The target is a polymer-forming cytoskeletal protein from unclassified Acidobacteriota, possibly a single domain of it.

Target sequence: MKFRLKQSDQVSGFLDKGTNMTGELEFAGTLRIDGNFQGSISTGDNLVIGEHAVVHADIKVGELEIHGQFFGSIQAKHRVEIFPSGRVRGDIHTPVLCVNAGAMLDGGIRMVDERPEETSVATQAISEQSDTEHERP

Starting minibinder sequence: SPEHINSLYAFEVRPGDRPDHYILRVLIDGEWIETTIELPPGEPLFARIRRGVREVVEEYRRAQ

Folding the sequences together gives this model.
Amino acid sequence: MKFRLKQSDQVSGFLDKGTNMTGELEFAGTLRIDGNFQGSISTGDNLVIGEHAVVHADIKVGELEIHGQFFGSIQAKHRVEIFPSGRVRGDIHTPVLCVNAGAMLDGGIRMVDERPEETSVATQAISEQSDTEHERP
Amino acid sequence: SPEHINSLYAFEVRPGDRPDHYILRVLIDGEWIETTIELPPGEPLFARIRRGVREVVEEYRRAQ
Repeated sequence: MKFRLKQSDQVSGFLDKGTNMTGELEFAGTLRIDGNFQGSISTGDNLVIGEHAVVHADIKVGELEIHGQFFGSIQAKHRVEIFPSGRVRGDIHTPVLCVNAGAMLDGGIRMVDERPEETSVATQAISEQSDTEHERP
Repeated sequence: SPEHINSLYAFEVRPGDRPDHYILRVLIDGEWIETTIELPPGEPLFARIRRGVREVVEEYRRAQ
């Protein structure tokens, strides 16, 4: 099942406690989930997983707050914060990770280091530059 | 599980100014303690962060 919120401005929306949804969720602005969701979530903006929520999903977001239970994978463009009641199982890819005292994270962390393509290029170009003694990696 | 973080301290991690360097901030007794950690080749970032938090806490406690 696919469920999509269309918005022209930033709008706060939420899936209340007791909601049970399966599908693909795509939105703009800030959405708070307090119910059960399974599937995928995609936004360029903000998602809040509330204390009562149980979310099983692959998530692509701008920023993510986790106060409840999450299972799956997270790809955040800017930031992930796990709050004291937050329980996360799975993998997190994000440039910034904040973990509050009491939070639980079981899985892998990858910091998306978008800084230098030159670090990757320099590694590939090391086969050229490593044969010269006057350059240091 | 061996890949488990159950932190007694709040912390924040973000990329530093150089490759494989990260800025780690740990909140201890209401004070944010900031340090730079370097990720050695072959070490998972998860493990380096966990070790870094422990190091910051140990230094803080030694200074008390």

All structures and binding outcomes here were estimated by computation, and none has been measured.

The first trial swapped the binder's P19 for serine. Predicted engagement of the target by the P19S variant persisted essentially unchanged. Proline and serine alike only grazed the target's D113 from this loop position, so there seemed to be little to gain or lose. The starting design was kept.

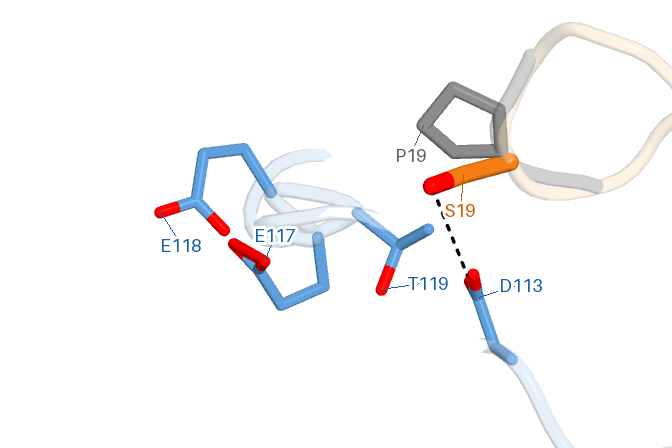
P19S near target residues D113, E117, E118 and T119, with the old binder laid onto the new pose; close-ups show the old side chain in gray, the new one in orange and target residues in blue. Here and below, any dashes link polar atoms that lie close in one sampled model; the text counts only contacts that most of the models share.

Trial 2 combined F11I and R18V. With both swaps made, the binder was expected to bind worse. Its F11, in the second strand, had rested against the target's V99 and shared backbone hydrogen bonding with it, while the loop residue R18 had no steady target contact. The variant could not be placed on the target reliably and was set aside. Losing the aromatic ring is a plausible cause, but the two swaps were not tested separately.

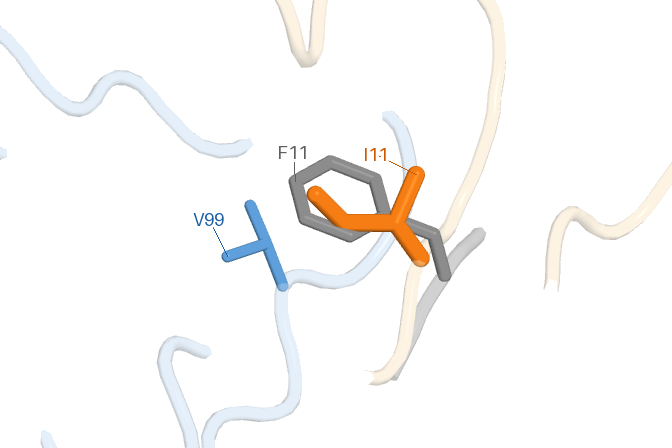
F11I beside the target's V99.

Trial 3 paired E3N with S7A. The predicted affinity far exceeded that of the starting design. In its loop, the binder's N3 kept the backbone hydrogen bonding to the target's G107 and now also packed against it. In the first strand, A7 extended the backbone pairing from the target's G102 to A103 as well, and the binder's H4 gained a hydrogen bond to the backbone of the target's L105. The strand appeared to sit more snugly, though neither swap could take the credit alone. Both were carried forward.

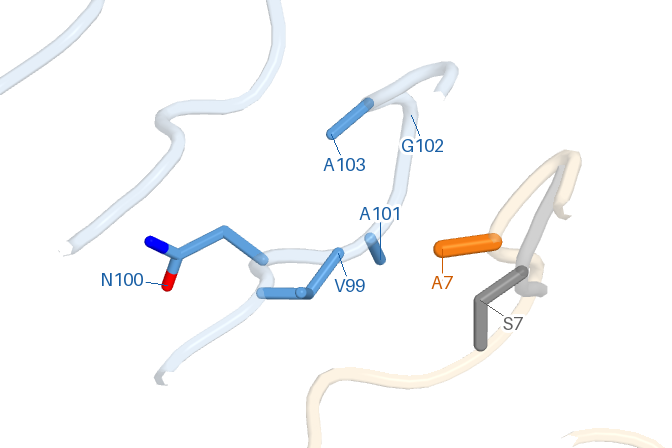
S7A alongside target residues V99 to A103.

Trial 4 introduced H4E and Y9I. Against the best design so far, the computed outcome was a large loss. Glutamate at binder position 4 gave up histidine's hydrogen bond to the target's L105 backbone and lay against the target's D106, bringing negative charges together. At loop position 9, either residue only brushed the target's V99 and A101. Repulsion is a likely explanation, although Y9I may have contributed, and neither swap was kept.

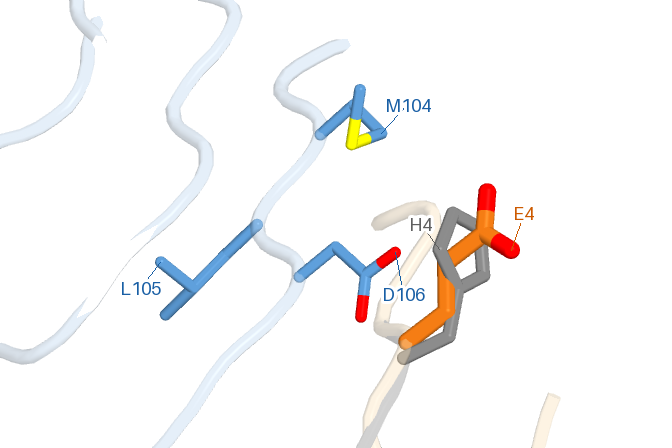
H4E with the target's M104, L105 and D106.

Trial 5 made A7N, and modelled engagement of the target waned sharply. The asparagine preserved backbone pairing with the target's G102 and A103, packed against V99, and hydrogen bonded to the backbone of V99 and N100. However, the binder's H4 lost its bond to the target's L105. The larger side chain may have strained the strand's fit, and a polar group must shed water to make new bonds, so added contacts need not pay off. A7 stayed.

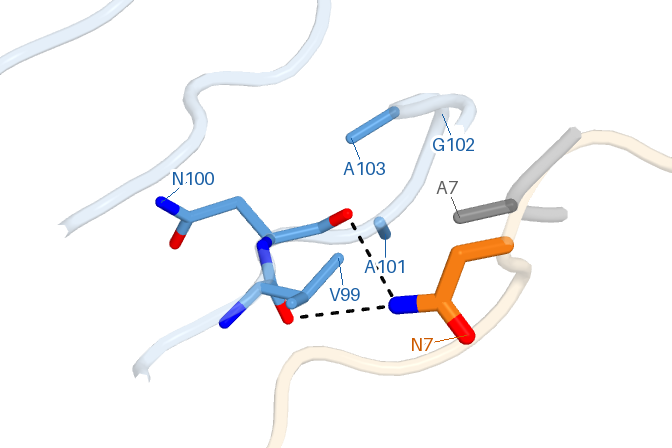
A7N alongside target residues V99 to A103.

Trial 6 tested L8E. With this swap, the binder was predicted to bind better. Glutamate, like leucine, scarcely reached the target's A101 from its loop, while the binder's S1 gained a hydrogen bond to the target's D106. A charged side chain may suit a position at the interface's edge better than a greasy one, but the local contacts did not explain the gain. L8E joined the best design so far.

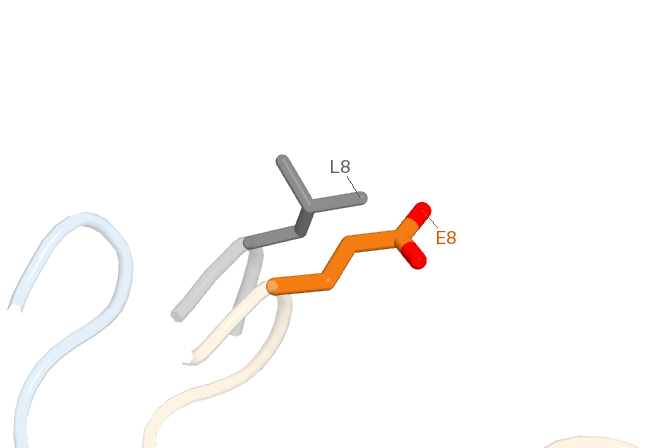
L8E, with no target residue near enough to draw.

Trial 7 made R14I, whose predicted affinity trailed that of the best design so far. In the binder's second strand, arginine had skimmed the target's P95, V96 and M111, whereas isoleucine settled against V96. Elsewhere, the binder's F46 gained contact with the target's D106, and S1 lost its hydrogen bond to that residue. These changes offered no clear reason for the decline, and R14 was retained.

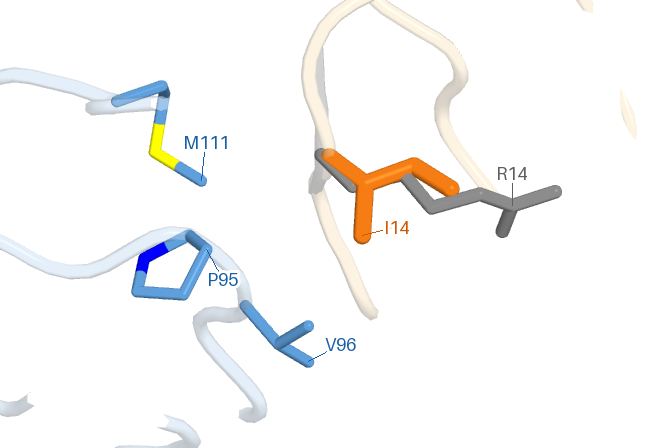
R14I near the target's P95, V96 and M111, with the old binder laid onto the new pose.

Trial 8 placed L45K in the binder's helix, and the computed outcome was a wash. Leucine had been in only light contact with the target's I109 and M111, while lysine packed against I109, presumably through the hydrocarbon part of its side chain. The binder's R14 gained packing with the target's V96, and S1 lost its bond to the target's D106. The swap was not adopted.

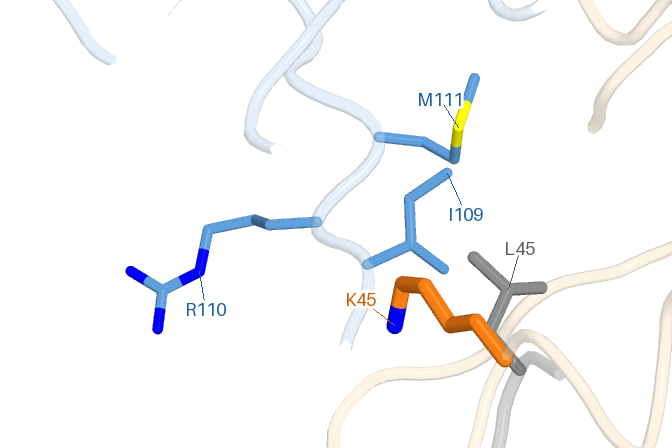
L45K with the target's I109, R110 and M111.

Trial 9 tried R14H, and predicted engagement held about steady. Histidine lay against the target's V96, as isoleucine had, so that contact alone could not account for the earlier loss. The binder's E12 lost both its salt bridge to the target's R79 and its packing with V96, and S1 again let go of the target's D106. None of those contacts therefore seemed essential. R14 remained.

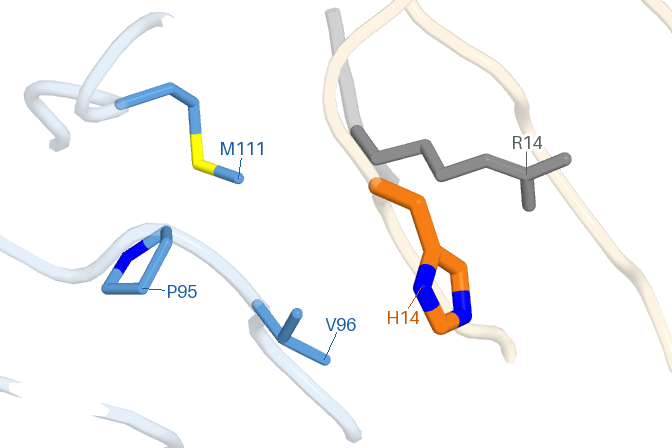
R14H near the target's P95, V96 and M111.

Trial 10 made N3S, with which the binder was expected to bind about equally well. Serine reproduced asparagine's backbone bonding and packing with the target's G107, although the pose shifted and the binder's E12 came away from the target's C98. Either small, neutral polar residue seemed adequate for a contact made largely through the backbone. N3 was kept.

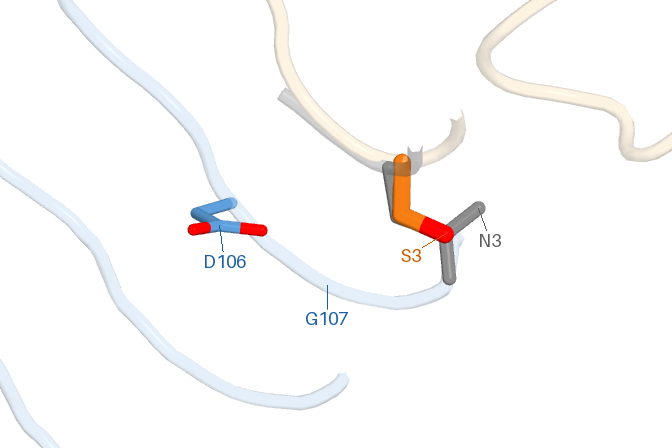
N3S beside the target's D106 and G107, with the old binder laid onto the new pose.

Trial 11 tested R18K, and its modelled affinity roughly equalled that of the best design so far. The swap preserved the positive charge, and neither loop residue held a lasting contact with the target. The pose moved and the binder's S1 lost its bond to the target's D106, at no evident cost. The design stayed as it was.

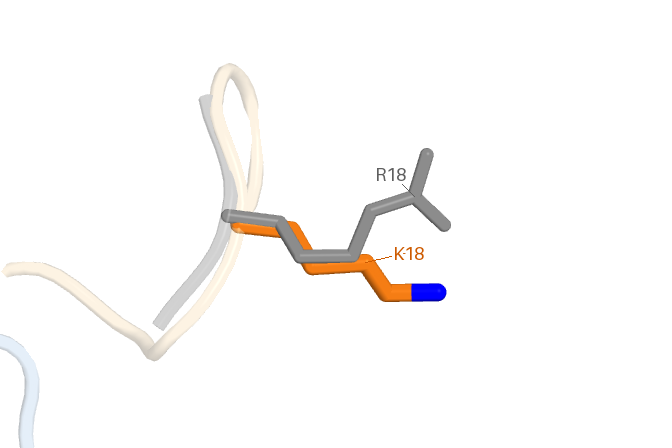
R18K, with the old binder laid onto the new pose and no target residue near enough to draw.

Trial 12 introduced F46A, and the predicted outcome was a large gain. From the binder's helix, phenylalanine had pressed against the target's L105, G107, G108 and I109, whereas alanine only grazed G107 and I109. The binder's H4 gained a hydrogen bond to the target's D106 as S1 lost its own, and the binder's N6 stopped packing against the target's M104. The bulky ring may have crowded this glycine-containing stretch of the target, so that removing it let the neighboring strands fit better. F46A was carried forward.

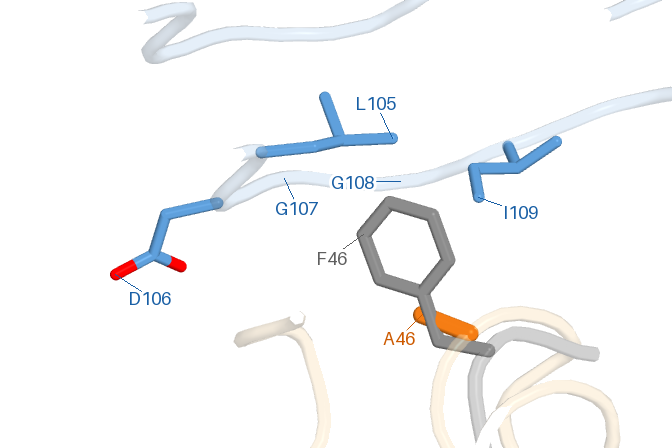
F46A facing target residues L105 to I109.

Trial 13 made Y22A in the binder's third strand, and computed engagement was about the same. Alanine still rested against the target's M111, suggesting that the ring was dispensable. The binder's V13 gained packing with the target's L97, while H4 lost its bond to the target's D106 and E12 its contact with the target's C98. Y22 stayed.

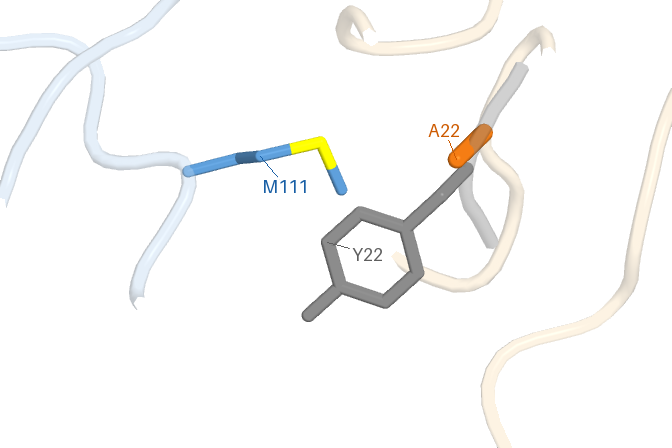
Y22A beside the target's M111.

Trial 14 tried G16A, and the binder was predicted to bind about as well as before. Neither residue made steady contact with the target, and the loop apparently accommodated the extra methyl group. The swap was not retained.

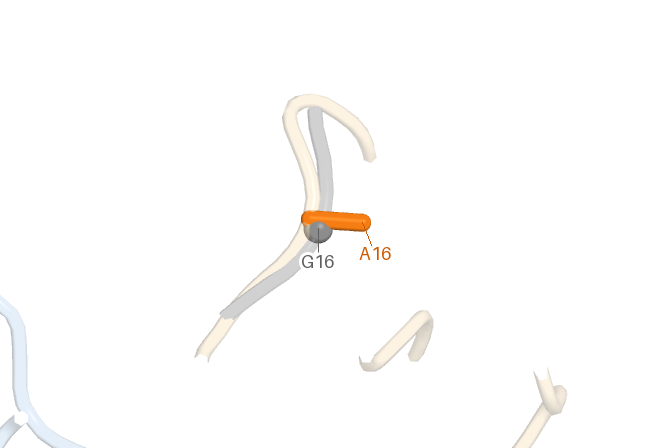
G16A, with no target residue near enough to draw.

Trial 15 tested H4M, whose expected affinity was level with that of the best design so far. Histidine had packed against the target's M104 and D106 and hydrogen bonded to D106. Methionine kept only the D106 packing, while the binder's S1 regained its bond to that residue, perhaps compensating. An uncharged replacement thus seemed tolerable beside the aspartate, but H4 was kept.

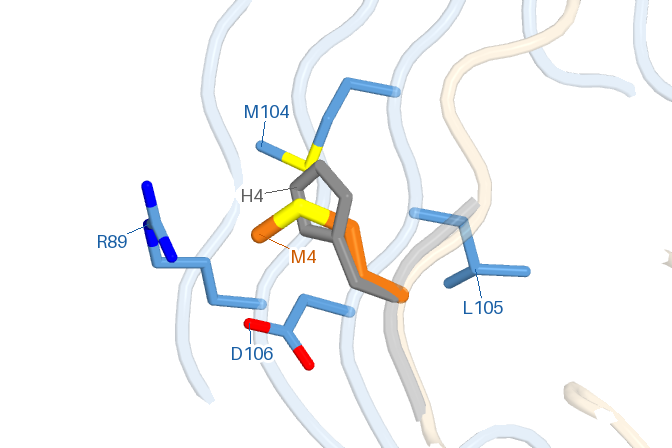
H4M with the target's R89, M104, L105 and D106.

Trial 16 combined I5F and Y9M, and the modelled outcome was a large loss. The binder's F5 kept isoleucine's backbone bonding and packing with the target's L105, and M9 remained at the fringe of the target's V99 and A101. The binder's H4 lost its bond to the target's D106, and E12 its packing with the target's C98, but both had also gone harmlessly with Y22A. The ring may have been too bulky at position 5, or Y9 may have supported the binder's own fold. Both swaps were dropped.

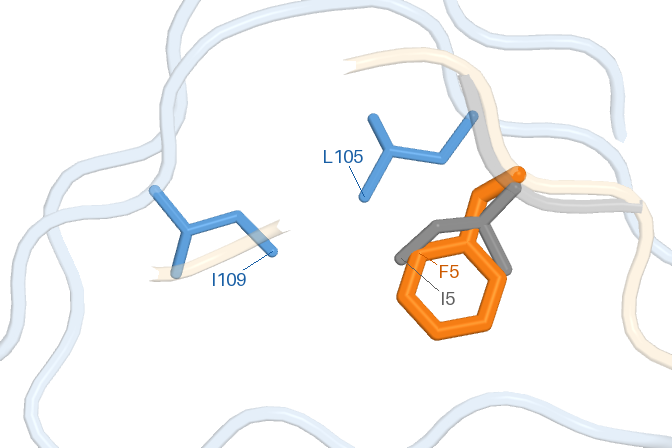
I5F near the target's L105 and I109.

Trial 17 made Y22G, and predicted engagement persisted much as before. Glycine hardly reached the target's M111, and the binder's H4 lost its bond to the target's D106. As with Y22A, the binder's V13 gained packing with the target's L97, which may have offset the losses. The swap was not adopted.

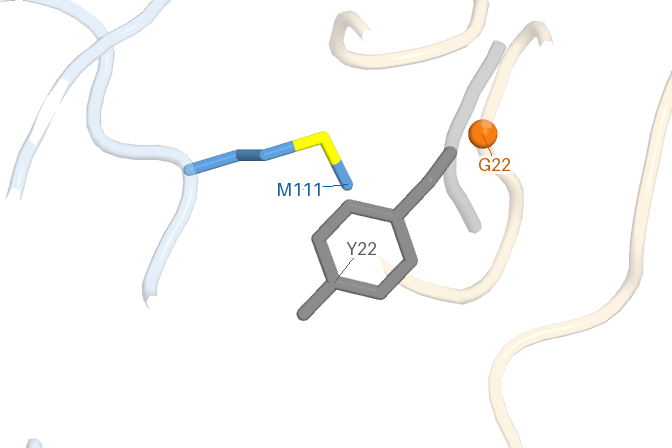
Y22G beside the target's M111.

The best design overall came from trial 12 and carried E3N, S7A, L8E and F46A. It was predicted to bind far better than the start, and its interface was modelled with confidence.

Final sequence: SPNHINAEYAFEVRPGDRPDHYILRVLIDGEWIETTIELPPGEPLAARIRRGVREVVEEYRRAQ

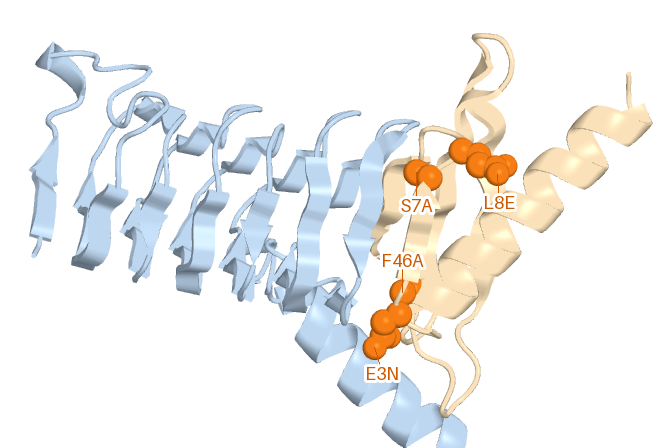
The whole final complex, with the target in pale blue, the binder in pale orange and the side chains that differ from the start as orange spheres.

For this target, the predictions favor a binder that pairs backbone to backbone: binder positions 3, 5 and 7 with the target's G107, L105 and G102–A103, and positions 11 and 13 with its V99 and L97. Nonpolar packing accompanies that pairing, with the binder's I5 on the target's L105, F11 on V99, and V13, P15, Y22 and L45 around M111. Positions 22 and 45 tolerated change, whereas I5, Y9 and F11 are safer kept, although each was replaced only alongside another swap.

The favored binder side chains are a small, neutral polar residue at 3, alanine at 7, an uncharged residue at 4, glutamate at 8, and arginine or histidine at 14. The clearest single preference is for alanine over phenylalanine at 46, opposite the target's G107 to I109. The predictions argue against asparagine at 7, isoleucine at 14 and, probably, a negative charge beside the target's D106. Above all, they favor leaving the paired strands room to fit, even when a larger side chain would touch more of the target.